# Reading a nanobody interface, mutant by mutant

The target is aspartate--tRNA ligase from Sphingomonadales: MGCVLSILPASVTAQGKPVPYWASIRTEKAFMRVGPGPDFPIEWVYKRENLPITVVRRHEGFRLVRDPDGAQGWISASLLSETRTAIVIGDGVAEMREKPSADAKLLWRVEPGRTGRLGACKAGWCRFNTEGHQGWIPDKKIYGDGEPAK

The starting nanobody, numbered sequentially like the target: QVQLVESGGGPVEAGGSLRLSCAASGRTSSNMVFAWFRQAPGKEREFLSVLLWSTGDSSIADSVKGRFTMSRDPAKITVYLQMNGLKPEDTAVYYCAADNKPTDGRVNALSYYDDWGQGTQVTVSS

In silico complex, binder last:
Amino acid sequence: MGCVLSILPASVTAQGKPVPYWASIRTEKAFMRVGPGPDFPIEWVYKRENLPITVVRRHEGFRLVRDPDGAQGWISASLLSETRTAIVIGDGVAEMREKPSADAKLLWRVEPGRTGRLGACKAGWCRFNTEGHQGWIPDKKIYGDGEPAK
Amino acid sequence: QVQLVESGGGPVEAGGSLRLSCAASGRTSSNMVFAWFRQAPGKEREFLSVLLWSTGDSSIADSVKGRFTMSRDPAKITVYLQMNGLKPEDTAVYYCAADNKPTDGRVNALSYYDDWGQGTQVTVSS
Repeated sequence: MGCVLSILPASVTAQGKPVPYWASIRTEKAFMRVGPGPDFPIEWVYKRENLPITVVRRHEGFRLVRDPDGAQGWISASLLSETRTAIVIGDGVAEMREKPSADAKLLWRVEPGRTGRLGACKAGWCRFNTEGHQGWIPDKKIYGDGEPAK
Repeated sequence: QVQLVESGGGPVEAGGSLRLSCAASGRTSSNMVFAWFRQAPGKEREFLSVLLWSTGDSSIADSVKGRFTMSRDPAKITVYLQMNGLKPEDTAVYYCAADNKPTDGRVNALSYYDDWGQGTQVTVSS
């Protein structure tokens, strides 16, 4: 909702998107290094496509990211996408429904840790697509919606 | 579930070079992470290097940076540790390790790897 309108003078969007902004891991694997370059040691491997992350700094072809647990490190920009995604959080399953309402038909139960594409959000619900299963998920049960934390 | 076989160890004089090999077989995949560790007598296993199979990207621990390099043979599931400028303190059993789990993890931690080779001895004489 608010994330679209506040950062889009067209020329700024094309060349200097302000940090922080949402991104996601585009590959099945993404390597996190201790510094911004291929000569810095790899210390972590993300093995989860579509993991939502926040980009907090740029340096040439590398991005300093913050993951859903608050960990930070450098990832090659070629491994990231600006596609909006989310991850299911909290204790217990999230219920995806046919409509953005708690009394709508239950379609899917989704375990914490599952990632997916994030669509429009309204009335406390977001459109979510995980592994081809689509529906409305409560925004309280996901990380990746709204504005990224500064 | 993955079998790892190291080779290429042995005695070598100080200043010399060795190339260790680690061949993987069994339930392998393009998602594998390979690492080299070593264990000197009376010490804990030490992380040396990691290689990400899908890309061939690697990194080397600071303690051996500039002397050791890790690489792969893309034609077969084999990784290498090239060791140059060997010193008596490099004497250790060298272990190949692999991870094939679908989970995130810290690549320099022993607990990240489920599959280990039996090790190959490197002995550097002064």

All structures and binding changes here are computed, and none has been checked by experiment.

## CDR3 along the target strand

Which way do D99G and V107A together shift affinity?

Prediction: Downward. Binder G99 cannot keep the salt bridge to target K47, and binder K101 and Y112 also lose their hydrogen bonds to it. Binder A107 retains a backbone bond to target E43 but gives up valine's packing on I42, E43 and V45. Either replacement could be responsible.

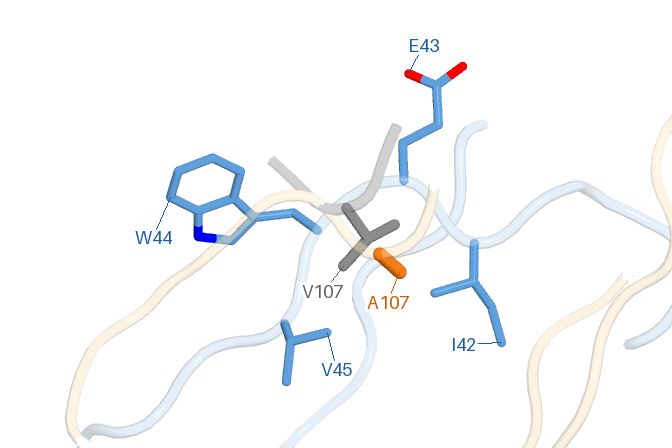
V107A beside target I42, E43, W44 and V45, with the old side chain gray, the new one orange and the target blue. These views use one predicted model apiece and draw its polar contacts as dashes; the description keeps to bonds found in a majority of the models.

What effect does T103Y have on affinity?

Prediction: None discernible. Threonine and tyrosine both only graze target K47, so the ring adds no contact. The starting design remains the incumbent.

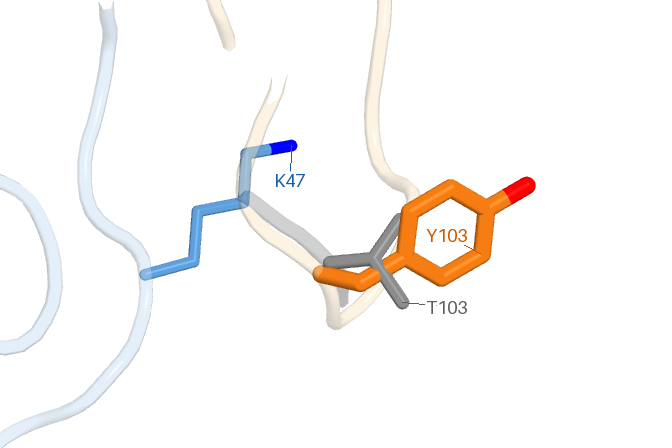
T103Y beside target K47.

Is the mutant with D57L, T103Y and G105L an upgrade or a downgrade?

Prediction: A large downgrade, with no reliable binding pose. Since T103Y is tolerated alone, suspicion falls on the leucines. Binder G105 bonds backbone to backbone with target V45, where bulk may fit poorly, while binder D57 lies near target F31 and R33.

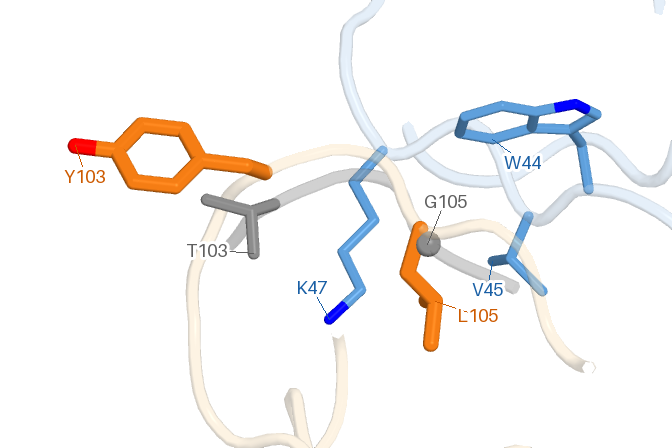
G105L and T103Y with target W44, V45 and K47.

## Contacts across the three loops

In which direction do S59F and P102W move affinity?

Prediction: Sharply downward, and the model cannot place the binder confidently. Binder S59 packs against target P41 and I42 and hydrogen-bonds to the I42 backbone, a bond phenylalanine's side chain cannot make. Binder P102 only brushes target K47, though it may shape CDR3.

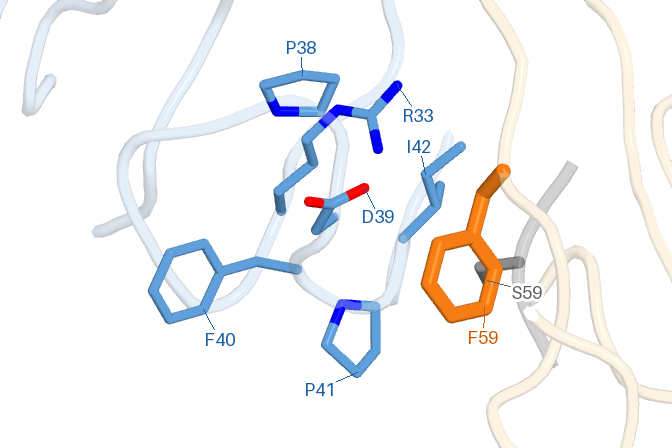
S59F beside target R33 and P38 through I42.

How do R106P and N108D affect affinity?

Prediction: It decreases. Binder position 106 still rests on target W44, and 108 still has no steady partner, so contacts do not explain the loss. Both replacements make the loop more negative near target E43, which may be unfavorable.

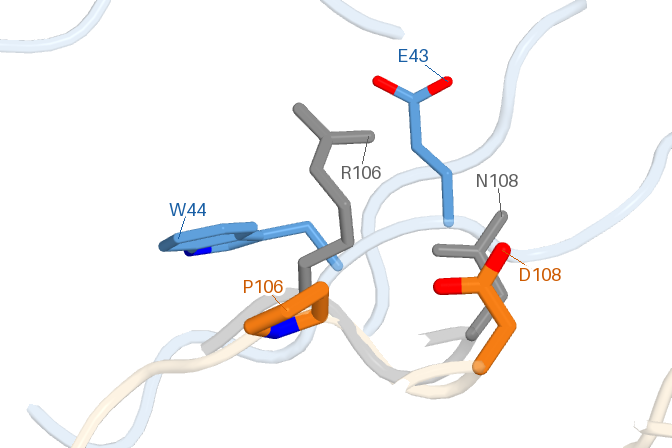
R106P and N108D with target E43 and W44.

Is D99E a step up or down?

Prediction: Neither; a sideways move. The longer acid trades a salt bridge with target K47 for one with K29, suggesting that either lysine can serve. The incumbent stays.

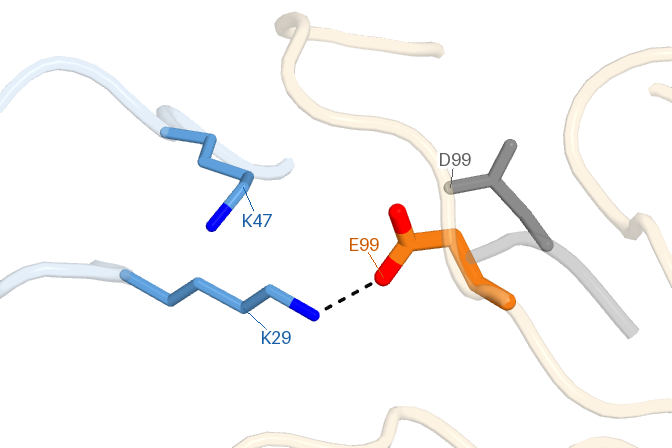
D99E with target K29 and K47.

Which way does S29L shift affinity?

Prediction: Upward. Neither side chain at this CDR1 position touches the target steadily, so the cause is unclear; leucine might help settle the loop. This mutant becomes the incumbent.

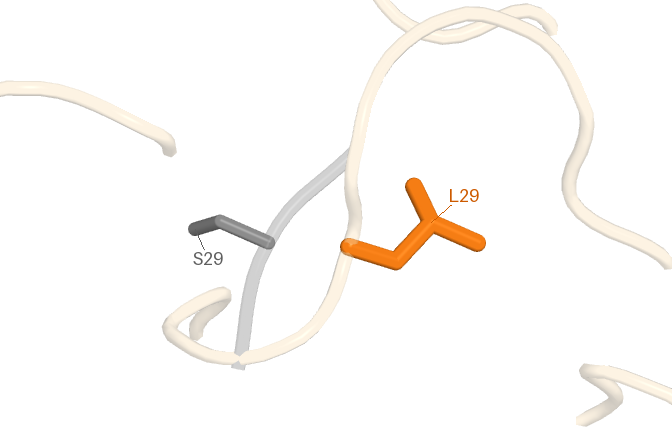
S29L, with no target residue close enough to draw.

What does S59A do to affinity?

Prediction: It falls steeply, and no dependable pose remains. This lone CDR2 replacement removes just the hydroxyl that bonds to the backbone of target I42. Together with the phenylalanine mutant, it suggests that this bond anchors the binder.

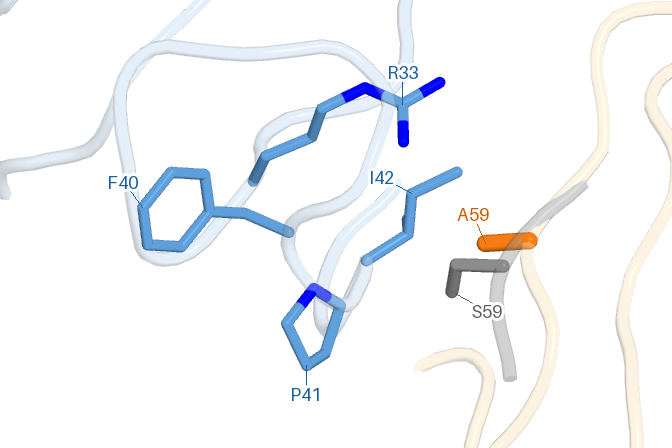
S59A beside target R33, F40, P41 and I42.

Do L51W and G105D make an upgrade or a downgrade?

Prediction: A downgrade. Binder W51 remains at the fringe of target F31, binder D105 keeps the backbone bond to target V45, and binder S58 even gains one to target R33. These contacts leave the decline unexplained, although both mutants that give position 105 a side chain fare worse.

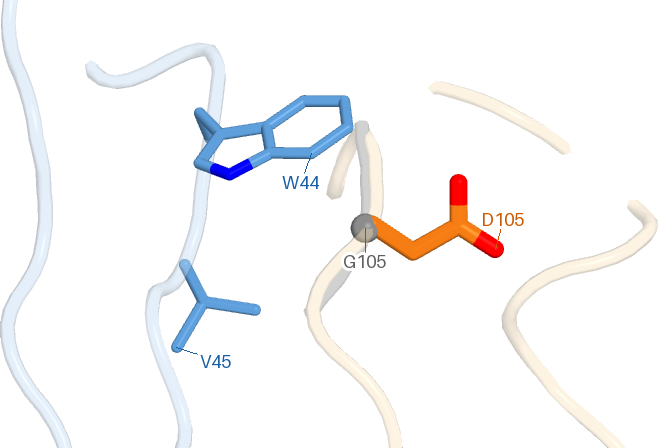
G105D beside target W44 and V45.

Where do L52I and R106Y send affinity?

Prediction: Far downward. Binder I52 keeps leucine's contact with target F31 but loses K29. Binder Y106 still lies against target W44, yet cannot form the salt bridge to E43 that arginine makes in the incumbent. Binder Y112 also slips off target V45. Any of these losses may contribute.

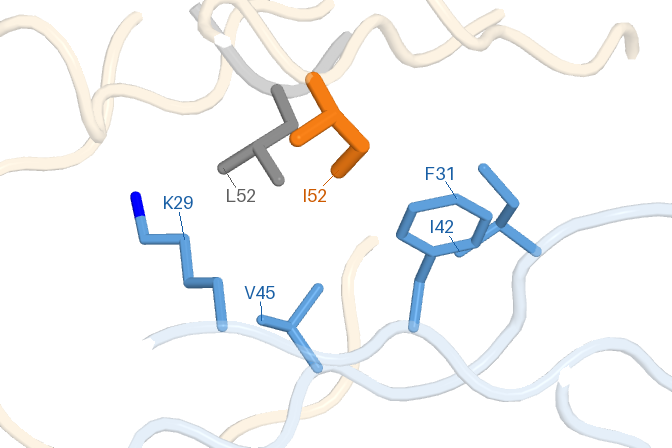
L52I with target K29, F31, I42 and V45.

What is the effect of V33Q with D57M?

Prediction: Affinity decreases greatly, leaving no trustworthy pose. Binder V33 only skims target K47, whereas binder D57 rests against target F31. Both hydrophobic replacements at 57 accompany a lost pose, but neither is tested alone, and the polar glutamine may also fit badly.

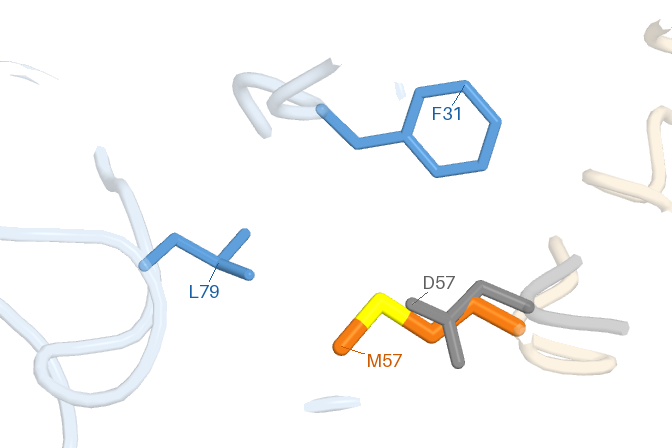
D57M with target F31 and L79.

## CDR1 and the target's basic residues

Is N31G with D104E an upgrade or a downgrade?

Prediction: A downgrade. Binder G31 exchanges packing on target K29 for a backbone hydrogen bond. Binder E104 spreads across target W44 through R48 and forms a salt bridge with R48. However, binder D99 switches from target K47 to K29, and binder K101 and Y112 release K47, which may outweigh the added contact.

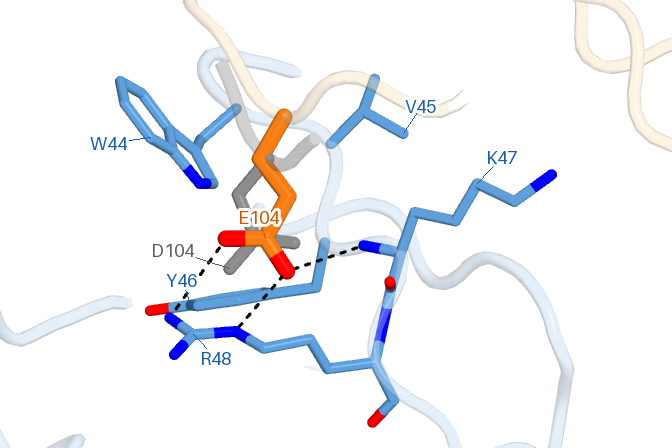
D104E along target W44 through R48.

Which way do V33I and S58A move affinity?

Prediction: Upward. With one more carbon, binder I33 packs against target K29, F31 and V45, while binder position 58 stays peripheral. Filling this largely nonpolar patch is the likelier cause. Both replacements join the incumbent.

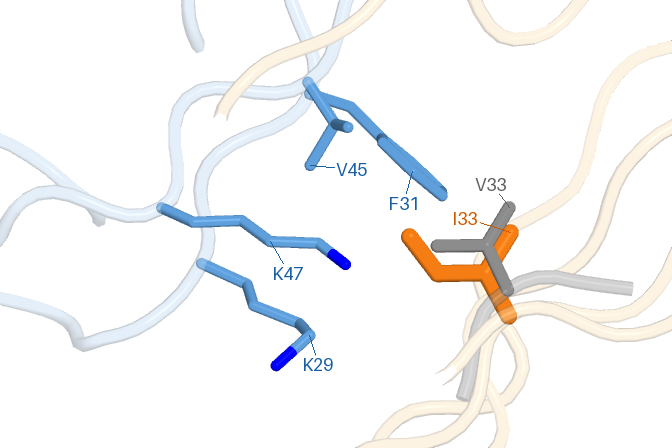
V33I with target K29, F31, V45 and K47.

How does affinity respond to A58S and D104E?

Prediction: It increases, and both are kept. The restored binder S58 bonds through its backbone to target R33. Binder E104 preserves the R48 salt bridge, adds packing on target K47 and R48, and bonds to both their backbones. Binder T103 also gains a bond to K47. Glutamate's extra reach appears useful here, so its earlier setback may reflect N31G or the different background.

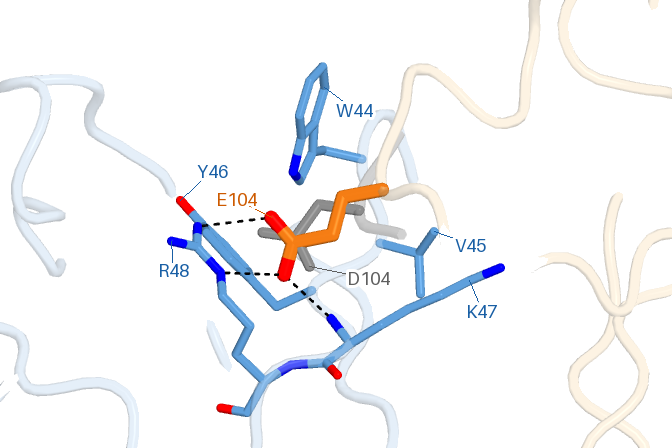
D104E beside target W44, V45, Y46, K47 and R48.

Do M32Q, N108Y and Y112Q amount to an upgrade or a downgrade?

Prediction: An upgrade, giving a new incumbent. Binder Q32 has no steady contact, Y108 only skirts target E43, and Q112 loses tyrosine's hydrogen bond to target K47. New packing appears elsewhere: binder N31 on target K29, V50 on F31, and E104 on V45. The benefit may be indirect, and no single replacement can claim it.

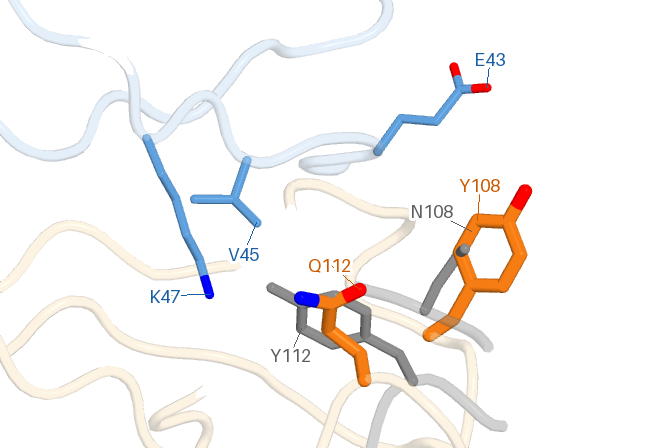
Y112Q and N108Y with target E43, V45 and K47.

In which direction does S58G shift affinity?

Prediction: Neither; it is likely unchanged. Glycine retains the backbone bond to target R33, which needs no side chain. Neighboring binder D57 trades packing on target F31 for a salt bridge with R33. The incumbent keeps its serine.

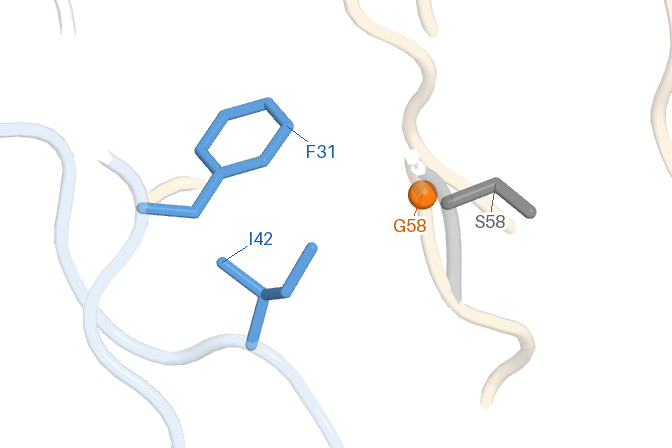
S58G with target F31 and I42.

## The whole interface

The best design carries S29L, M32Q, V33I, D104E, N108Y and Y112Q. It has a confident modelled interface and is predicted to bind far better than the starting nanobody.

Its sequence is: QVQLVESGGGPVEAGGSLRLSCAASGRTLSNQIFAWFRQAPGKEREFLSVLLWSTGDSSIADSVKGRFTMSRDPAKITVYLQMNGLKPEDTAVYYCAADNKPTEGRVYALSQYDDWGQGTQVTVSS

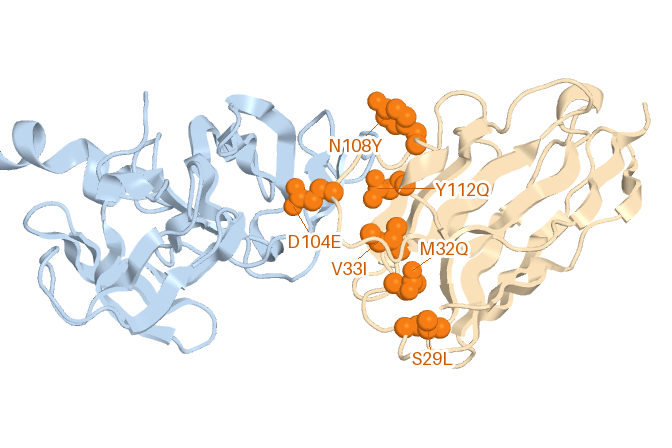
The final complex, with the target pale blue, the binder pale orange and side chains that differ from the start as orange spheres.

The predictions favor a binder whose CDR3 pairs with the target strand, through backbone bonds from G105 to target V45 and from V107 to target E43. They favor nonpolar side chains at binder I33, V50, L52 and V107, covering target F31, I42 and V45. Around that patch, charges are complementary: binder D99 meets target K47, E104 meets R48, and R106 meets E43 while resting on W44.

The clearest single preference is serine at binder 59, with its hydroxyl bonded to the backbone of target I42. On the weaker evidence of combined replacements, the predictions discourage side chains at binder 105, hydrophobic residues at 57, shrinking V107 and removing R106. Binder positions 58 and 103 appear more forgiving.